User: The target is a helix-turn-helix domain-containing protein from Nitrososphaerota.

Target sequence: MGMLLPSEVESKALLPALRAVIVNLLVKKYELPQRRVAEALGITQPAVSNYLRMVRGKMRFLSENNVVQEVAEEIAKAIVEGEKEERIRGMLQAALVRLRRERVLCIAHKTLEPVLDVDSCHICD

Starting minibinder: SNEEEEEEKILAQMDEEELLMFALAFAVYVQDWEKEKGRLPTDEEFKELMKEFLKMYKEEEAQQ

Predicted complex (target, then binder):
Amino acid sequence: MGMLLPSEVESKALLPALRAVIVNLLVKKYELPQRRVAEALGITQPAVSNYLRMVRGKMRFLSENNVVQEVAEEIAKAIVEGEKEERIRGMLQAALVRLRRERVLCIAHKTLEPVLDVDSCHICD
Amino acid sequence: SNEEEEEEKILAQMDEEELLMFALAFAVYVQDWEKEKGRLPTDEEFKELMKEFLKMYKEEEAQQ
């Protein structure tokens, strides 16, 4: 595990987590074929399958959170209703800002401290 | 102590993607606790929340 910047947590964890919840809604609730989900989100079909595994087993508590569900449902609904890709991308960006500005990144970093080589000087170089 | 070492060992076995997703899921779990209690956890409460969350996380993985 390398250096973790707030932008890396957002790009490497928050965005994939949000995508995973959206994928689960599109496939399970809205019953879209995985190929259509991949196309709508601009990801590969294997990525769709991987996201479904993550939400079902490892990410249940994230997917059951009220705020996460609310933003994911709004985006999933917009996709189903055929909104333009640029609008969907904008909704994703807004959702990430909403999720990030809470204490999520601070708590996530504190959670990772025991397993990361966290040094006050080495990583900041 | 031994419980903290066990937690670190479990977390260290996760790859980068899984570890980041776990940390996010736990962060949300902690925020739900904060909303219910109306305050932030102490350091000891944070450690206890982590222990309980890891147990639930492992149990869910065993189901799938």

Reply: Every structure and binding outcome here comes from a computer prediction, with nothing measured in an assay.

User: What does A25L/Q63K do to the binder?

Reply: Ala25 is in binder helix 2 and Gln63 in helix 3, and the starting model is too uncertain to give either a partner. Predicted binding is improved, and this design becomes the template. Leu25 rests against the target's Lys58, Phe61 and Leu62, while Lys63 finds no lasting contact. The larger hydrophobic side chain at 25 probably helps, though neither substitution appears alone.

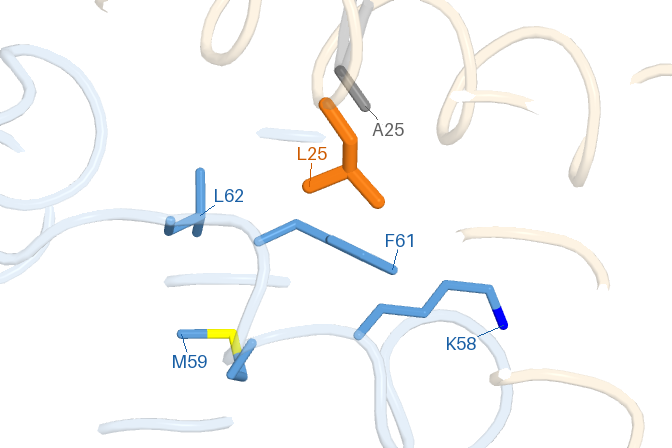
A25L beside target Lys58, Phe61 and Leu62, with the old side chain gray, the new one orange and target residues blue. In every panel, a dashed line is a polar contact in that particular model; the description keeps to bonds found in a majority of the models.

User: And F22I/V28R on that template?

Reply: In helix 2, Phe22 touches target Thr111, and Val28 meets target Leu62, Asn66 and Val68. Predicted binding is sharply reduced, so the template stays. The binder no longer settles into a reliable position, perhaps because arginine brings a charge into a largely nonpolar patch.

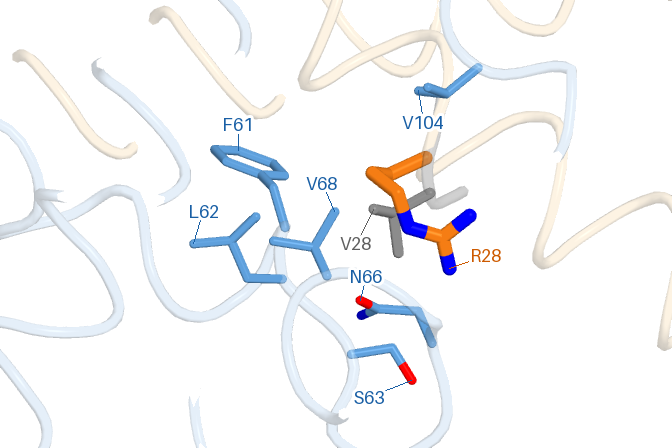
V28R with target Leu62, Asn66 and Val68.

User: How about L24V/A27F?

Reply: Leu24 lies against the target's Ala17 and Val68, and Ala27 against its Val104 and Ile107. The pair reduces predicted binding and is dropped. The model cannot place this binder with confidence. A ring may be too bulky where alanine fitted, although valine could also contribute.

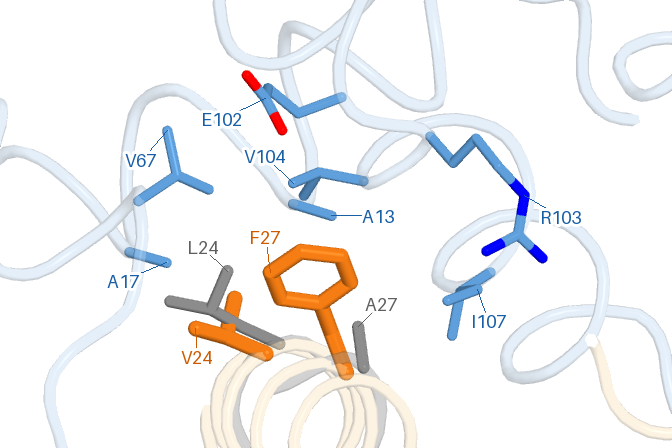
L24V/A27F near target Ala17, Val104 and Ile107.

User: What happens with L24Y/L25E?

Reply: These replace the leucine on target Ala17 and Val68 and the one on target Lys58, Phe61 and Leu62. Predicted binding is reduced, and both leucines stay. No dependable arrangement emerges. Tyrosine may crowd the interface, and glutamate is probably a poor match for Phe61 and Leu62.

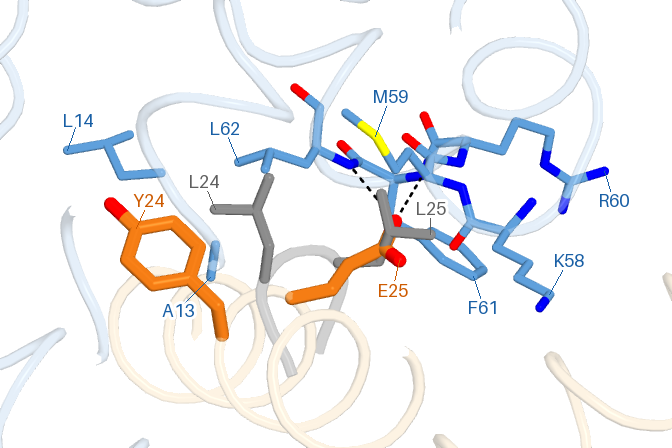
L24Y/L25E among target Ala13, Leu14, Lys58, Phe61 and Leu62.

User: What about D32W/E60R?

Reply: Asp32, in helix 2, hydrogen-bonds to target Ser63. Glu60, in helix 3, forms a salt bridge with target Arg60 and touches Gly57 and Phe61. This design has greatly reduced predicted binding and is discarded. Its placement is uncertain, but facing one arginine with another plausibly turns attraction into repulsion, and tryptophan is a bulky replacement for a small polar residue.

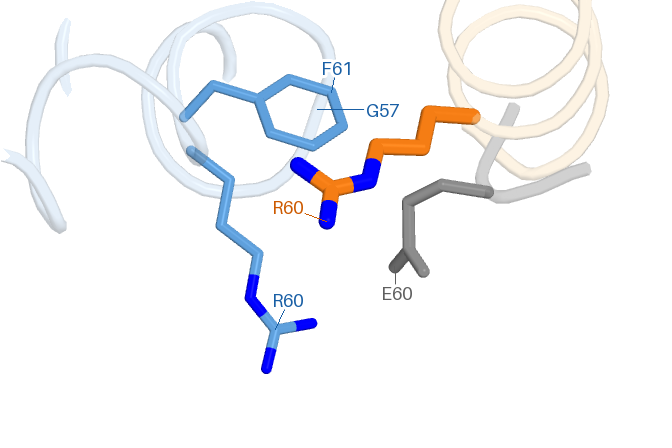
E60R opposite target Gly57, Arg60 and Phe61.

User: How does L20F/V28F fare?

Reply: Leu20, in helix 2, touches target Ala13, while Val28 sits on target Leu62, Asn66 and Val68. Predicted binding is greatly improved, making this the template. Phe20 spreads across the target's Leu4, Val9, Lys12, Ala13, Leu112 and Leu116, and Phe28 meets its Asn65, Val68 and Val104. Binder Glu16 also gains a salt bridge to target Lys12. The rings likely bury more nonpolar surface, outweighing binder Glu17's lost bonds to target Asn50 and Arg53.

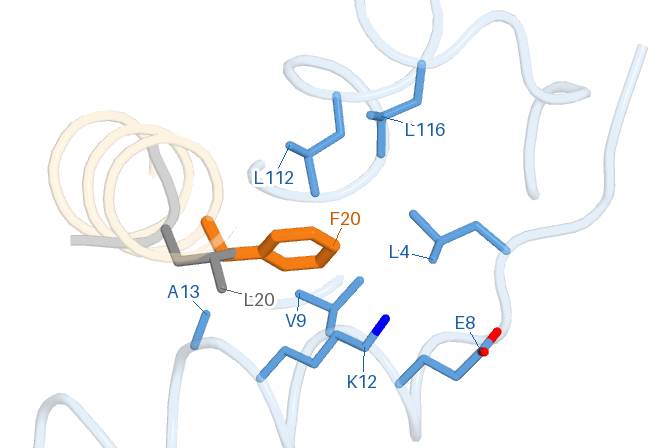
L20F amid target Leu4, Val9, Lys12, Ala13, Leu112 and Leu116.

User: What comes of A23F/E60D?

Reply: Ala23, in helix 2, nestles against target Ala108, Thr111 and Leu112, and Glu60 pairs with target Arg60. Predicted binding is heavily reduced, so neither is kept. Asp60 preserves the salt bridge and Phe23 still touches Thr111 and Leu112, but the binder shifts, and its Leu19 leaves target Leu112, Val115 and Leu116. The ring at 23 may be wedging the helix away.

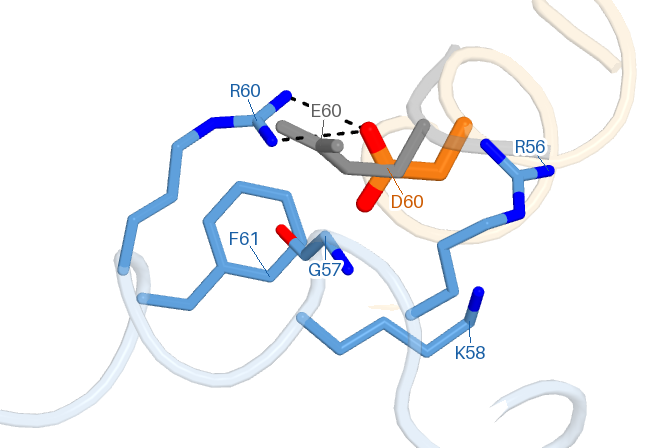
E60D near target Gly57, Arg60 and Phe61, with the old binder overlaid on the new pose.

User: And L24A/L40R?

Reply: Leu24 now contacts the target's Ala13 and Leu14, and Leu40, in a binder loop, leans on its Arg103. Predicted binding is improved by a wide margin, and this becomes the template. Ala24 touches only Ala13, while binder Met21 gains target Pro16 and Tyr51. Arg40 hydrogen-bonds to the backbone of target Cys124, despite lying near the like-charged Arg103. A smaller residue at 24 may let the helix seat better, though the credit cannot be divided.

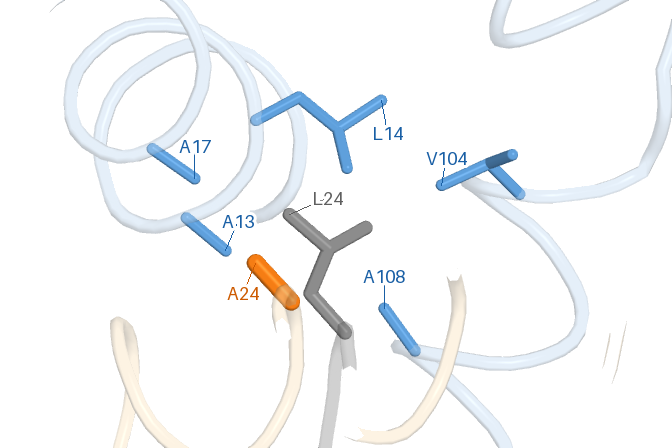
L24A facing target Ala13, Leu14 and Ala17.

User: What does D32N/E34S do?

Reply: Asp32 hydrogen-bonds to target Ser63 and Asn66, and Glu34, also in helix 2, forms a salt bridge with target Arg103. Predicted binding is essentially unchanged, and the template stands. Asn32 only grazes its neighbors and Ser34 has no regular partner. The lost polar bonds seem dispensable, or are offset by a new one from binder Lys35 to target Asn65's backbone.

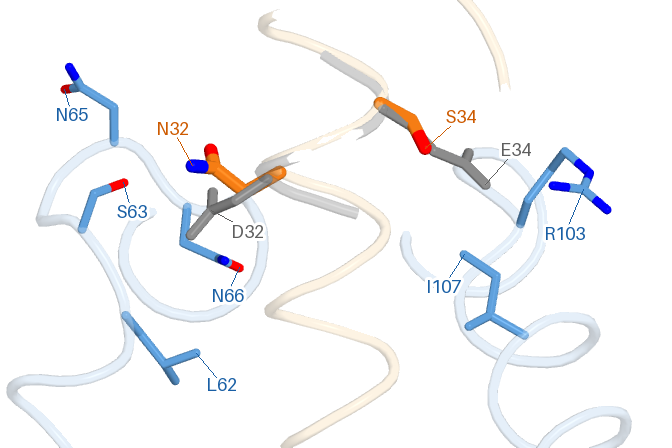
D32N/E34S near target Ser63, Asn66 and Arg103.

User: What about P41S/E48K?

Reply: Neither Pro41 in the binder loop nor Glu48 in helix 3 stays in touch with the target. The design leaves predicted binding about the same and is not adopted. Ser41 and Lys48 also lack partners, which probably explains the tolerance.

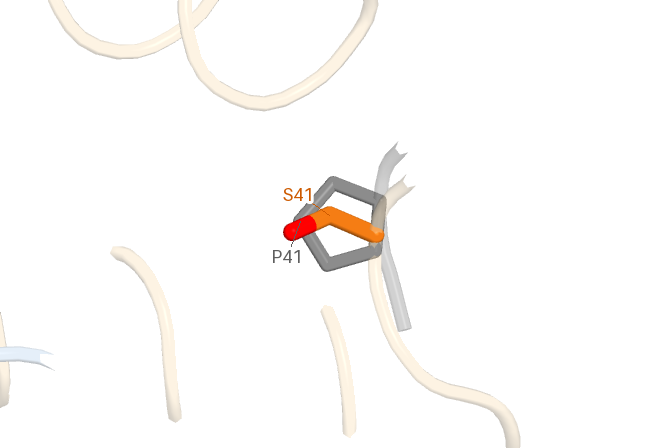
P41S, with no target residue near enough to draw.

User: How does A24M/Y57F turn out?

Reply: Ala24 touches target Ala13, and Tyr57, in helix 3, lies along target Lys58. Predicted binding is reduced, so the template is retained. Phe57 keeps its partner and Met24 adds target Leu14 and Ala17, but binder Phe28 loses target Leu99 and Gln31 slips off target Glu102. Extra bulk at 24 may unsettle contacts farther along the helix.

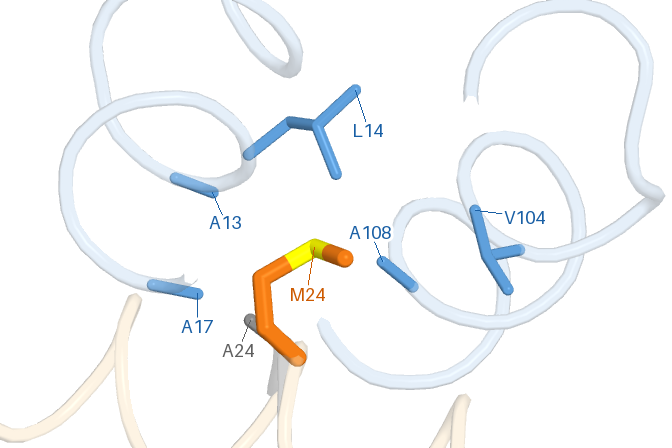
A24M against target Ala13, Leu14 and Ala17.

User: And D43W/Q64I?

Reply: Asp43, in helix 3, has a salt bridge to target Lys110, and the binder's terminal Gln64 hydrogen-bonds to the backbone of target Arg56. There is a large reduction in predicted binding, and the design is set aside. Trp43 and Ile64 touch the same partners without those bonds, and binder Gln31 loses its hydrogen bond to target Glu102. These sites likely prefer polar side chains, though either substitution could dominate.

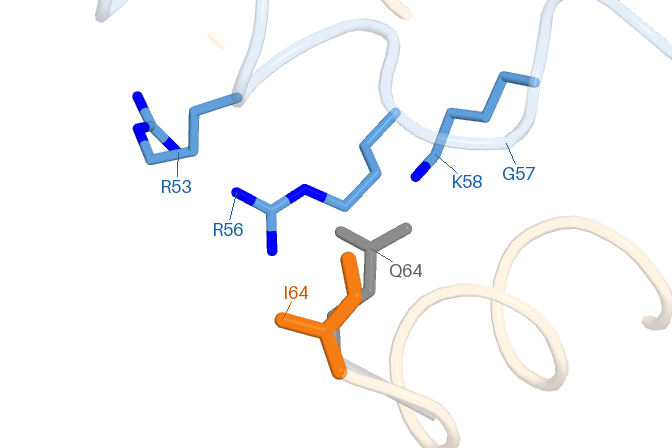
Q64I beside target Arg53, Arg56 and Gly57.

User: What happens with F20W/Y29W?

Reply: Phe20 covers the target's Lys12, Ala13 and Leu112, while Tyr29, in helix 2, just brushes its Phe61 and Leu62. Predicted binding holds steady, as does the template. Trp20 extends to target Leu4 and Leu116, and Trp29 engages Phe61 and Leu62 more fully. Binder Glu16 loses its salt bridge to Lys12, possibly canceling the gain.

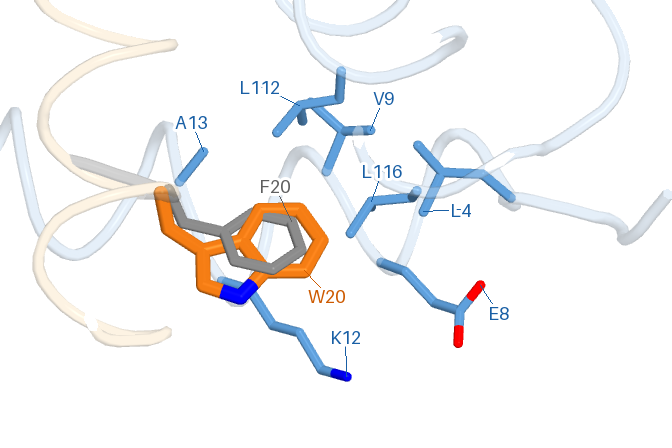
F20W among target Leu4, Lys12, Ala13, Leu112 and Leu116.

User: What about F20L/F53W?

Reply: Phe20 sits on target Lys12, Ala13 and Leu112, and Phe53, in helix 3, on target Phe61. Together the substitutions reduce predicted binding, so both phenylalanines remain. The new residues keep the same partners, though binder Glu16 again loses Lys12. Since tryptophan is tolerated at 20, an aromatic ring may matter there, but Trp53 could equally be responsible.

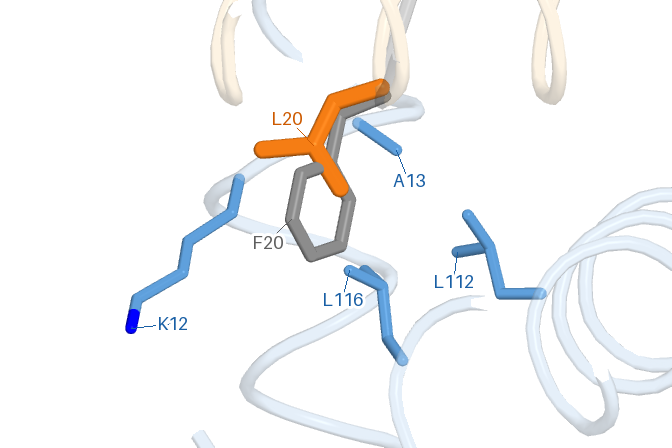
F20L with target Lys12, Ala13 and Leu112.

User: How about F28V/D32N?

Reply: Phe28 contacts target Ala17, Leu62, Val68, Leu99 and Val104, and Asp32 bonds to target Ser63 and Asn66. Predicted binding is about unchanged, with no change of template. Val28 keeps Leu62 and Val68 and touches Asn66, while Asn32 only skims Ser63. A smaller hydrophobic residue apparently suffices at 28, hinting that Phe20 matters more in the earlier L20F/V28F gain.

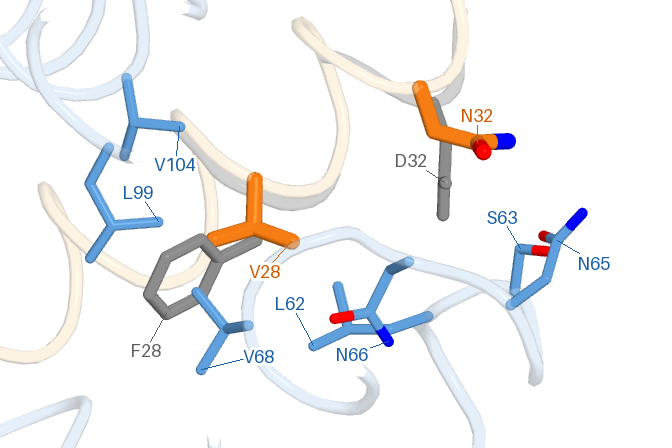
F28V/D32N near target Leu62, Ser63, Asn66 and Val68.

User: What does L11V/L25I do?

Reply: Leu11, in helix 1, rests on target Val115, and Leu25 now only lightly touches target Val55, Lys58, Met59 and Leu62. The result is reduced predicted binding, and the leucines stay. Val11 retains its partner and Ile25 meets target Lys58, Phe61 and Leu62, but binder Met21 loses target Tyr51 and Phe28 loses target Ala17. Both new residues branch next to the backbone, which may suit these helices less well.

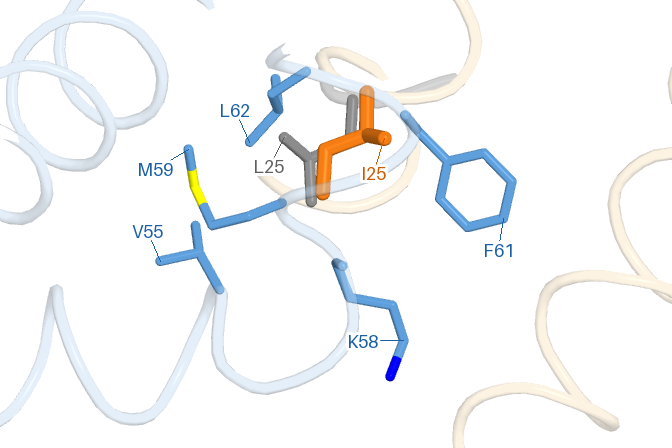
L25I beside target Lys58, Phe61 and Leu62.

User: And F53M/E60P?

Reply: Phe53 touches target Phe61, while Glu60 touches target Gly57 and pairs with target Arg60. Predicted binding is reduced, so the design is not carried forward. Met53 still reaches Phe61, but Pro60 has no stable contact. Proline removes the salt bridge and probably disturbs helix 3 too.

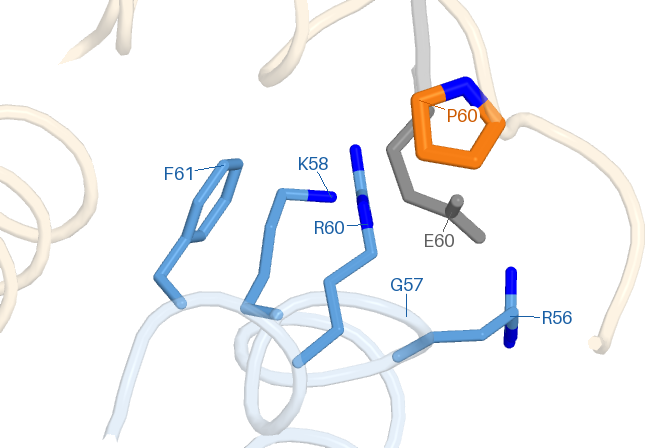
E60P near target Gly57, Arg60 and Phe61.

User: How does R40K/D43E fare?

Reply: Arg40 lies against target Arg103 and bonds to target Cys124, and Asp43 pairs with target Lys110. Predicted binding shows no real change, and the template stays. Glu43 keeps the salt bridge, while Lys40 stays by Arg103 without the Cys124 bond. That bond therefore seems inessential, and either acid appears to serve at 43.

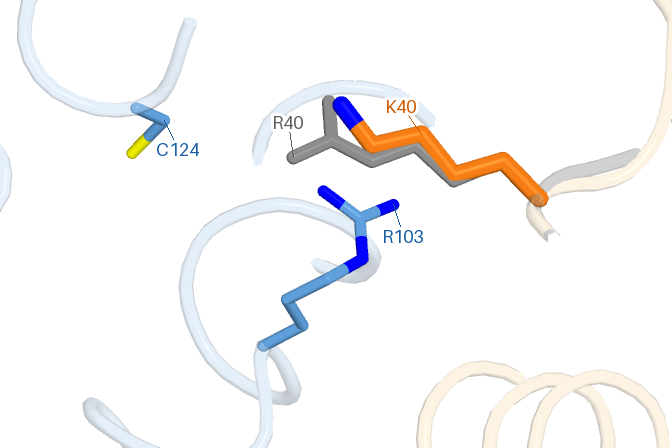
R40K with target Arg103 and Cys124.

User: What about E18D/F26M?

Reply: In helix 2, Glu18 hardly reaches target Met54, and Phe26 rests on target Thr111. Predicted binding is effectively unchanged, so neither is adopted. Asp18 gains a salt bridge to target Arg53 and Met26 keeps Thr111, but binder Gln31 no longer sits against target Glu102 and Val104. The gains and losses may balance.

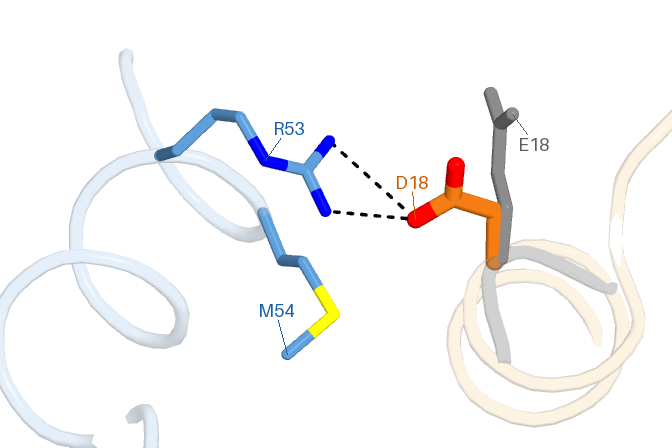
E18D near target Arg53 and Met54.

User: Which design is best overall?

Reply: It is the template carrying L20F/L24A/A25L/V28F/L40R/Q63K. Its predicted binding is greatly improved over the start, and its interface is modeled with confidence.

Final sequence: SNEEEEEEKILAQMDEEELFMFAALFAFYVQDWEKEKGRRPTDEEFKELMKEFLKMYKEEEAKQ

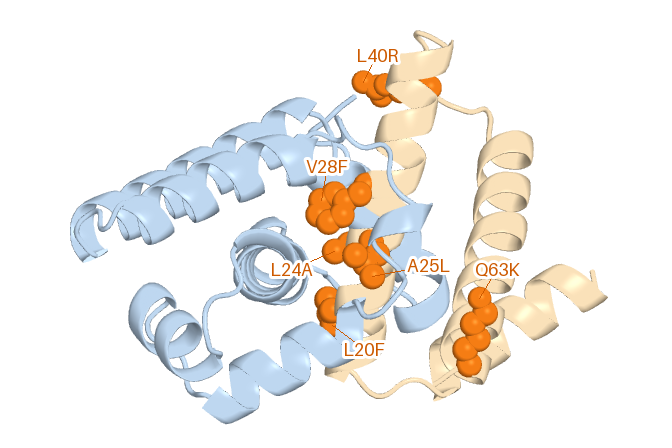
The whole final complex, with the target pale blue, the binder pale orange and side chains that differ from the start as orange spheres.

User: What does this target want from a binder?

Reply: The predictions favor a mostly hydrophobic helix 2 that mixes large and small side chains, though paired substitutions make each position's role an inference. Binder position 20 suits an aromatic ring against target Lys12, Ala13 and Leu112. Leu19 covers target Leu112, Val115 and Leu116, and Met21 reaches target Pro16, Ala17 and Tyr51. Leucine is favored at 25, and either phenylalanine or valine serves at 28, against target Leu62 and Val68. Positions 23, 24 and 27 do best as alanine.

Around that core, the predictions favor an acid at binder position 43 for target Lys110, glutamate at 60 for target Arg60, glutamine at 64 for target Arg56's backbone and phenylalanine at 53 against target Phe61. Arginine or lysine works at 40, while the polar bonds from 32 and 34 appear optional.

They argue against bulk at 23, 24 or 27, charge at 25 or 28, arginine or proline at 60, and hydrophobic replacements at 43 and 64 together.